Biochemist: Which surface of the target does the binder cover?

Structural biologist: The site lies on a molybdenum cofactor guanylyltransferase from Cytophagales, and spans helical segments, a short strand and neighbouring loops. Every structure and outcome here comes from computation, not experiment.

Biochemist: The target sequence is: MTKPTLYGLVLAGGQSTRMGRDKALLSYHGLPQRDHVFQLLSRFCKKVFTSVGHSKPNELVTNPIKDAFSIKGPLNGILSAFQQHEGVAWITMPIDMPLVNDQTIQLLIAHRDIEKVATCFYDSDGKNPEPLLTLWEPKAAHLLRAFYDEGKTSPREFLISADINLLRIPDVNLLKSINTPEEFDSLQGLRKK

The starting antibody Fv is: VH: QVQLVQSGSEVKKPGASVKVSCKASGYKDIYFYTSWVRQAPGQGLEWMGWIFPFNGGTKYGNNLQGRVTVTTDTSTATAYMEVRSLTSDDTAVYYCARGSISVSPGPGEVWGQGTLVTVSS VL: DVVMTQSPLSLPVTLGQPASISCRSSQSLLLFIGLDGLNWFQQRPGQSPRRLIYKASKRDSGVPDRFSGSGSGTTFTLKISRVEAEDVGIYYCMQDPGFQMTFGQGTKVEIK

Here is the predicted structure of the unmutated complex.
């Protein structure tokens, strides 16, 4: 019994970050965050791609997937990935979660259930599924497309109604969205004993 | 087949400490957490705390006033629970229990056999 | 803090007859996925607890089908359709959000 091949998708934001810096280019681990996430996923996935928004990118990215749909937001990237590469599973990962590490990805993979639409964690608020750091099974492609055809755009809303394997992570701070180096340093201090 | 085997019963004097072990066998995956629950004679079940061994994350029940420490040794698949400053109110059977991080099915999948700790002068 | 309240605390039963145990929580246990974070445990005399029911109504592996759970939100019921001698013991409801186990007081089931 062979699980579907696992690809990775870096969800890079298109908006400028605070203080004139692009969040994709912030460095928390010695690399721009986009490159860090790409390398992290590459340790677990057969191939890794970078979702580039509907905006025309001015920078070079490795293995780009351009938005193929007419909606704004990360659902476009996810749909475009499934459209471009049929029959594979995807780990999606956003660039604004710099505390996510190999152990976090290992938890998703260890609890993968190919009979489910996706495997994901509770988000950092502990109330809803985290849609951007998610392992999507191939059957999600059809269901995501139907969701889009109904005019819906929120991956979180999709996961709330889908048949998913929902995980609770013991340290929800790993999933926090972090937009500045100051936030990163502050949160690192709180995670220490 | 997954089993949790706890250390043997203990008799302690007030003011001492006790450390109970819980060894897992038949597990191939370290991505689970261990909970500790105690039961005083004739009483119900009282949650004491949990540990997630991979990152060392812990949480404790408020009723134990900082006297409890849980730890793990992943190389031996063994969890430990220590209660300090024992009083006669700490006389109980102490259980370890394993749970999945998946929301369904959740905690309490497997239980140890229990360890009786008797605190008397 | 969530408080779990069981009723009755003592339940004498007749072999072959049904039995029913209630559990009430001080807060809703309903999760966004449409499942309740409510479990039922059995503790036979001299034994460790054993999970019977998780997520209010799902039987754990190896649990006889005479055990069933129902309810949602704040009110839950464990039913034994036909009590057998081996069903003697203490039954606990327990809420599980956050990996913390909050138990009810227990219901002691005894044969009349």
């Amino acid at each position: 019994m062979t699980k579907p091949t696992l690809y990775g998708l870096v969800l890079a934001g298109g908006q400028s970050t605070r203080m004139g810096r692009d969040k994709a280019l912030l460095s928390y681990h010695g690399l721009p965050q986009r490159d860090h996430v790409f390398q992290l996923l590459s340790r677990f996935c057969k191939k890794v791609f970078t979702s580039v928004g509907h905006s025309k990118p001015n920078e070079l990215v490795t293995n780009p997937i351009k938005d193929a749909f007419s909606i704004k937001g990360p659902l476009n990237g996810i749909l475009s990935a499934f459209q471009q590469h049929e029959g594979v599973a995807w780990i999606t990962m956003p660039i604004d979660m710099p505390l996510v590490n190999d152990q976090t990805i290992q938890l998703l993979i260890a609890h993968r259930d190919i009979e489910k639409v996706a495997t994901c964690f509770y988000d950092s608020d502990g109330k809803n599924p985290e849609p951007l750091l998610t392992l999507w099974e191939p059957k999600a492609a059809h269901l995501l497309r139907a969701f889009y055809d109904e005019g819906k755009t929120s991956p979180r809303e999709f996961l709330i109604s889908a048949d998913i394997n929902l995980l609770r992570i013991p340290d929800v701070n790993l999933l926090k969205s972090i937009n500045t180096p100051e936030e990163f340093d502050s949160l690192q201090g709180l995670r220490k004993k | 087949q997954v089993q949790l085997v706890q250390s043997g019963s203990e008799v302690k004097k007030p003011g001492a400490s006790v450390k109970v072990s819980c060894k897992a066998s038949g597990y191939k995956d370290i991505y689970f957490y261990t909970s500790w629950v105690r039961q005083a004679p004739g009483q119900g079940l009282e949650w004491m705390g949990w540990i997630f061994p991979f990152n060392g994350g812990t949480k404790y029940g408020n009723n134990l006033q900082g006297r409890v420490t849980v730890t793990t040794d992943t190389s031996t698949a063994t969890a430990y629970m220590e209660v300090r400053s024992l009083t006669s109110d700490d006389t109980a059977v102490y259980y370890c229990a394993r749970g999945s991080i998946s929301v369904s099915p959740g905690p309490g999948e497997v239980w140890g056999q229990g360890t009786l700790v008797t605190v008397s002068s | 803090d969530v408080v779990m309240t069981q009723s009755p605390l003592s339940l004498p039963v007749t072999l072959g007859q049904p039995a029913s145990i209630s559990c009430r929580s001080s807060q809703s246990l309903l999760l966004f996925i449409g499942l309740d974070g409510l479990n039922w445990f059995q503790q036979r005399p001299g034994q460790s607890p054993r999970r019977l029911i998780y997520k209010a109504s799902k039987r754990d592996s190896g649990v006889p089908d005479r055990f069933s759970g129902s309810g949602s939100g704040t009110t839950f019921t464990l039913k034994i359709s036909r009590v057998e001698a081996e069903d003697v013991g203490i039954y606990y409801c327990m809420q599980d959000p956050g990996f913390q186990m909050t138990f009810g007081q227990g219901t002691k089931v005894e044969i009349k």

We number sequentially along each chain, heavy (HC) and light (LC). In the first round, what do HC Y31->F and HC W50->Y do to predicted affinity?

Structural biologist: They lower it. The pair removes a hydroxyl in CDR-H1 and shrinks an aromatic in CDR-H2. Neither the start nor the variant docks convincingly, so contacts cannot explain the drop. The start remains the working design.

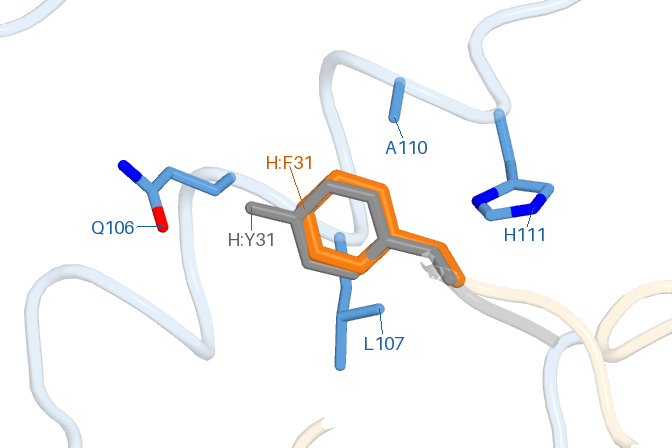
HC Y31->F near target Q106, L107, A110 and H111, with the old side chain gray, the new one orange and target residues blue. Only one of the repeated predictions is pictured each time, with dashes for its possible hydrogen bonds; only those that persist from model to model count as bonds in the text.

Biochemist: How is modelled binding affected by LC P97->R?

Structural biologist: Negatively, so proline stays. Arginine adds charge and probably loosens CDR-L3, but with no reliable pose the cause is unclear.

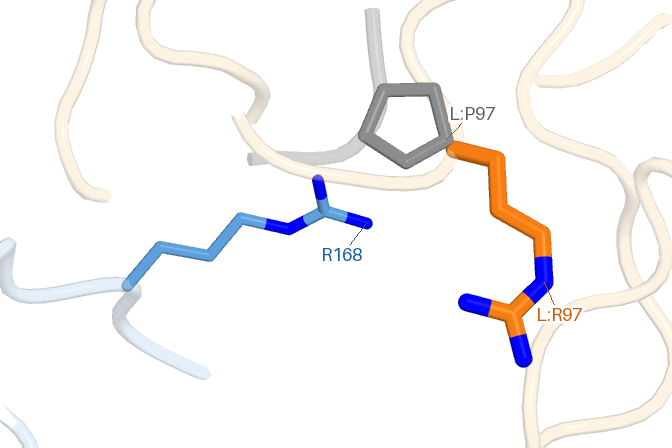
LC P97->R near target R168.

Biochemist: How should HC F52->L rank against the working design in predicted binding?

Structural biologist: Below it. CDR-H2 trades a flat ring for a smaller, branched side chain, and placement stays uncertain. Phenylalanine is kept.

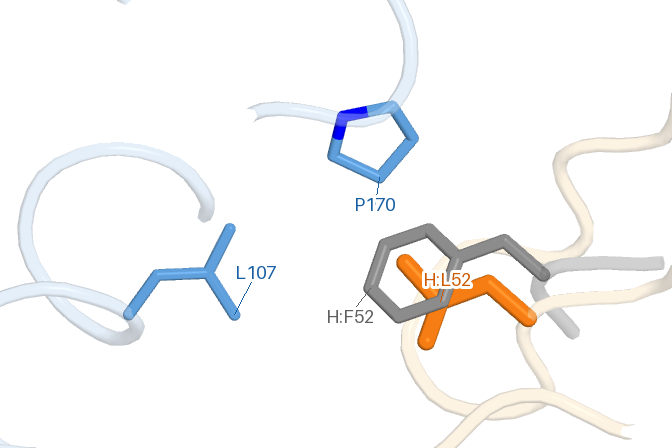
HC F52->L near target L107 and P170.

Biochemist: Is the variant with HC F52->Y and HC F54->H expected to bind less well?

Structural biologist: Yes, less well, and it is dropped. Both CDR-H2 rings become more polar, but no dependable pose emerges and neither substitution can be blamed alone.

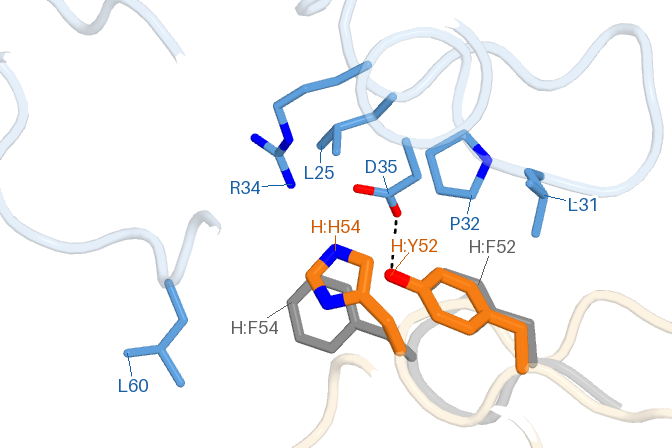
HC F52->Y and HC F54->H, with the old binder laid onto the new pose, near target L25, L31, P32, R34, D35 and L60.

Biochemist: Does LC I33->R represent a predicted improvement?

Structural biologist: Yes, an improvement, and it becomes the working design. There is now a credible pose, in which this CDR-L1 arginine hydrogen-bonds to the backbone of target I160 and A162. Carbonyls near a helix end suit arginine's donor groups, which isoleucine lacks, so this may anchor the loop.

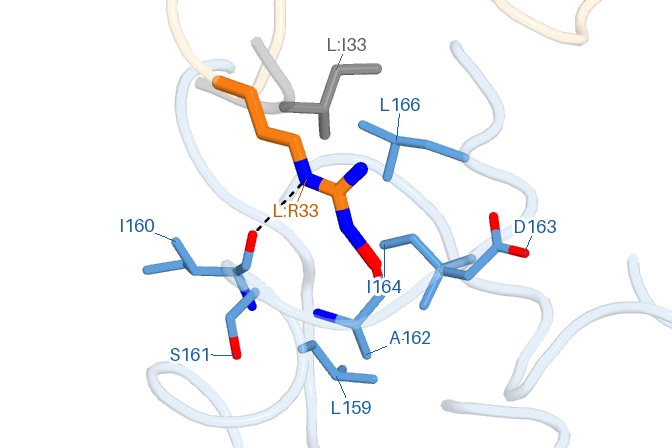
LC I33->R near target L159, I160, A162 and I164.

Biochemist: I'd welcome your opinion on whether LC D96->I pushes computed affinity up or down.

Structural biologist: Neither direction, it seems. The CDR-L3 aspartate makes a salt bridge and a backbone hydrogen bond with target R168, while isoleucine has no lasting contact. Elsewhere, LC R33 gains packing against target I160, and LC K55 approaches the like-charged target K116. Gains and losses may cancel, or the salt bridge may be worth little. Aspartate stays.

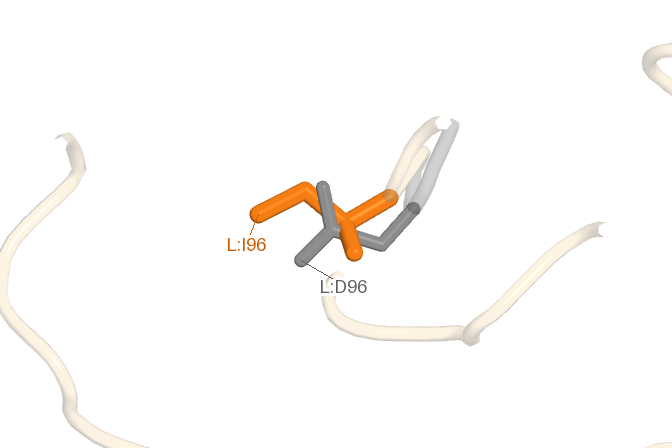
LC D96->I, with the old binder laid onto the new pose and no target residue close enough to draw.

Biochemist: What does HC F52->W do to predicted affinity?

Structural biologist: Nothing meaningful; it holds steady. Phenylalanine rests on target P170, and tryptophan also reaches target L107 and I169. This hydrophobic patch apparently has room for a larger ring without rewarding it, so the working design is unchanged.

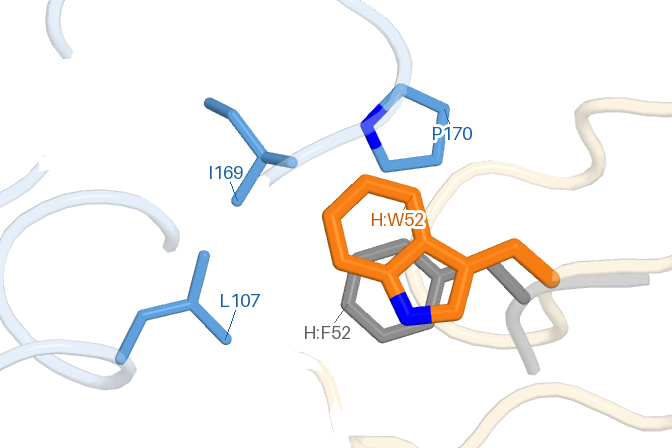
HC F52->W near target L107, I169 and P170.

Biochemist: How is modelled binding affected by HC Y33->F?

Structural biologist: Positively, and it is carried forward. The CDR-H1 tyrosine has no stable contact, whereas phenylalanine packs against target P170. Shedding the hydroxyl plausibly lets the ring settle on this nonpolar spot. Meanwhile LC R33 gains packing with target I160 and loses its hydrogen bond to target A162.

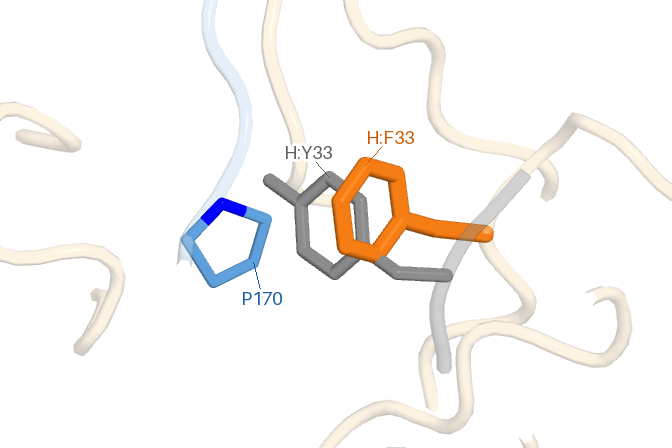
HC Y33->F near target P170.

Biochemist: Where should HC F54->S rank in predicted binding?

Structural biologist: Far below the working design. The phenylalanine lies against target Q103, on a helix, and with serine the binder no longer finds a trustworthy pose. A small polar side chain presumably cannot cover that surface. The ring stays.

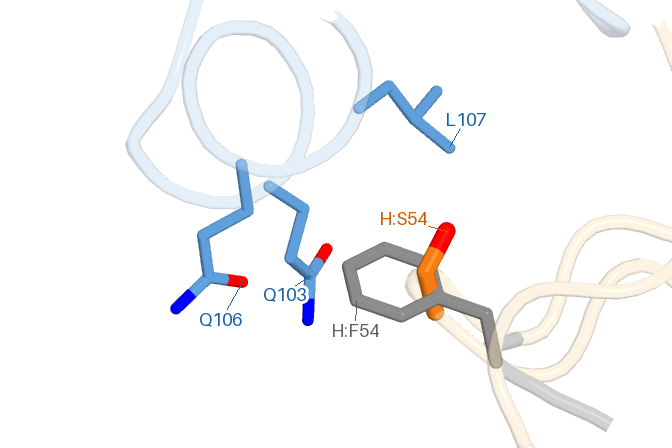
HC F54->S near target Q103, Q106 and L107.

Biochemist: Is the variant with HC F52->Y and HC P107->R expected to bind less well?

Structural biologist: No, better, and both are adopted. By now HC F52 only grazes target L107, while tyrosine packs on target P170, and HC F54 gains contact with target Q106. Neither proline nor arginine at HC 107, in CDR-H3, holds a target contact, though an indirect effect is possible. The credit cannot be divided, and the same tyrosine was in a losing pair earlier, with a different partner and background.

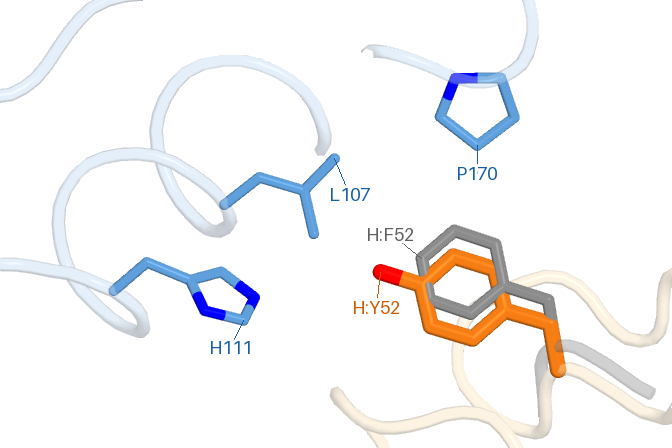
HC F52->Y near target L107, H111 and P170.

Biochemist: Do LC G98->Y and LC F99->P represent a predicted improvement?

Structural biologist: No, a large regression, so both are discarded. LC F99 packs against target R168, LC G98 has no persistent contact, and the variant loses its defined pose. The missing ring could be responsible, as could a CDR-L3 backbone reshaped by losing glycine and gaining proline.

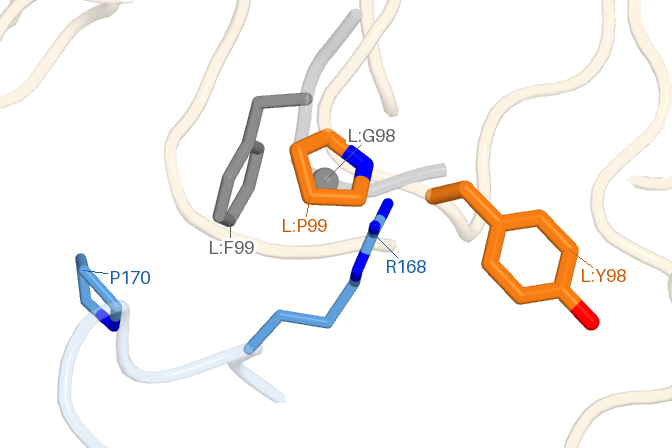
LC G98->Y and LC F99->P, with the variant laid onto the earlier design's pose, near target R168 and P170.

Biochemist: Would you say HC N55->M with LC F32->I pushes computed affinity up or down?

Structural biologist: Up, and the pair joins the working design. The CDR-H2 asparagine has no firm contact, whereas methionine lies across target Q103, L107 and P170, a largely nonpolar surface that should suit it. HC F33 and HC I101 also pick up packing on target P170, and HC F54 a backbone hydrogen bond to target Q103.

In CDR-L1, isoleucine keeps phenylalanine's packing on target Y122 and P129. It gives up target I160, L166 and a backbone hydrogen bond to Y122, and reaches target K127 and N128 instead. Either substitution, or both, could account for the gain.

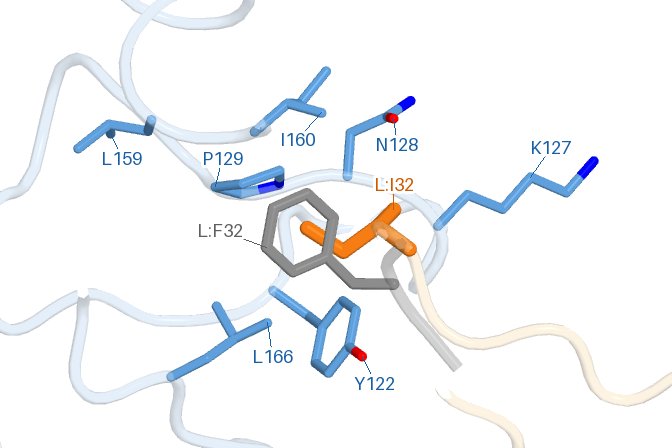
LC F32->I near target Y122, K127, N128, P129, I160 and L166.

Biochemist: What do HC S102->R and LC F99->L do to predicted affinity?

Structural biologist: They lower it, so neither is kept. The CDR-H3 arginine preserves serine's hydrogen bond to target N165, packs on target N165 and L167, and forms a salt bridge with target D113. Leucine still touches target R168, as phenylalanine does, but LC I32 loses target K127 and N128. Perhaps the bulky arginine shifts the binder, or leucine packs less effectively. The added contacts do not guarantee a gain.

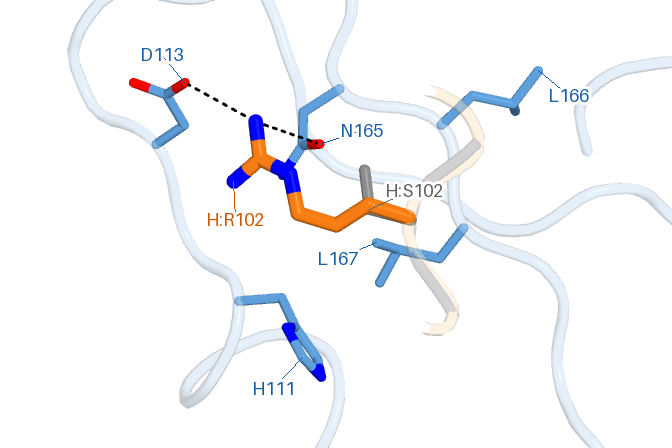
HC S102->R near target H111, D113, N165, L166 and L167.

Biochemist: How is modelled binding affected by HC Y52->V with HC F54->L?

Structural biologist: Very negatively, and both rings stay. HC Y52 covers target L107 and P170, while HC F54 packs along target Q103, Q106 and L107 and makes its backbone hydrogen bond to Q103. With the smaller aliphatic pair, no reliable pose remains. Hydrophobicity alone seems insufficient, though the two effects cannot be separated.

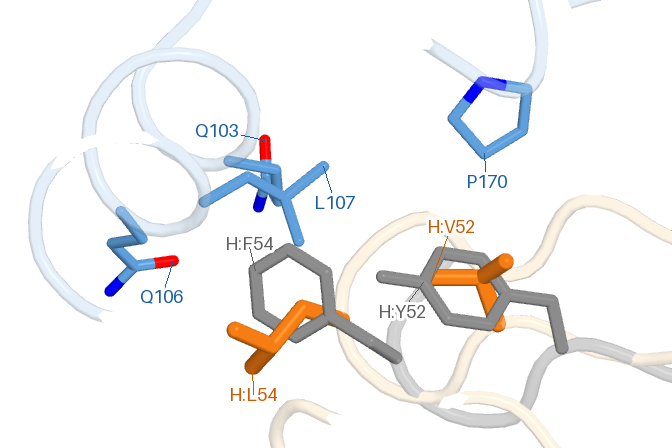
HC Y52->V and HC F54->L near target Q103, Q106, L107 and P170.

Biochemist: Which design is best overall?

Structural biologist: The one carrying HC Y33->F, F52->Y, N55->M and P107->R, with LC F32->I and I33->R. It is predicted to bind far better than the start, with moderate confidence in the interface.

Its sequence is: VH: QVQLVQSGSEVKKPGASVKVSCKASGYKDIYFFTSWVRQAPGQGLEWMGWIYPFMGGTKYGNNLQGRVTVTTDTSTATAYMEVRSLTSDDTAVYYCARGSISVSPGRGEVWGQGTLVTVSS VL: DVVMTQSPLSLPVTLGQPASISCRSSQSLLLIRGLDGLNWFQQRPGQSPRRLIYKASKRDSGVPDRFSGSGSGTTFTLKISRVEAEDVGIYYCMQDPGFQMTFGQGTKVEIK

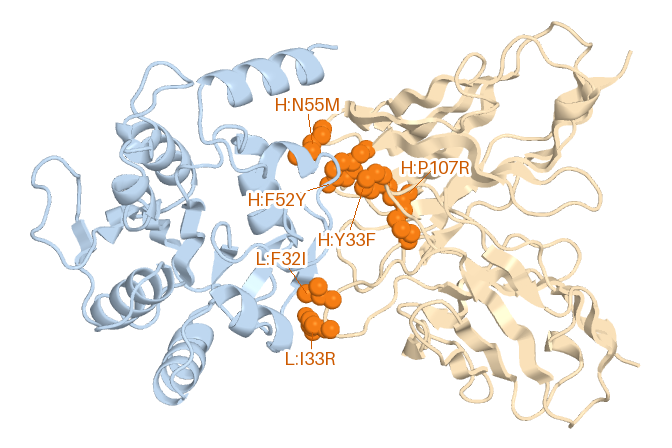
The whole final complex, with the target pale blue, the binder pale orange and side chains that differ from the start as orange spheres.

Biochemist: So what does this target want from a binder?

Structural biologist: The predictions favor broad, mostly nonpolar cover over target Q103, L107 and P170: phenylalanine at HC 33 and 54, an aromatic at HC 52, and probably methionine at HC 55. Beside these, HC I101 and V103, never varied, add packing and pair backbone to backbone with target R168 and L166, while HC S102 hydrogen-bonds to target N165.

On the light chain, they favor arginine at LC 33 for the backbone of target I160, with a hydrophobic LC 32 against target Y122 and P129. LC F99 and D96 meet target R168, although the aspartate appears replaceable.

They argue against shrinking the CDR-H2 rings, disturbing the proline, glycine and phenylalanine at LC 97 to 99, and assuming that a bigger ring or an extra salt bridge must help.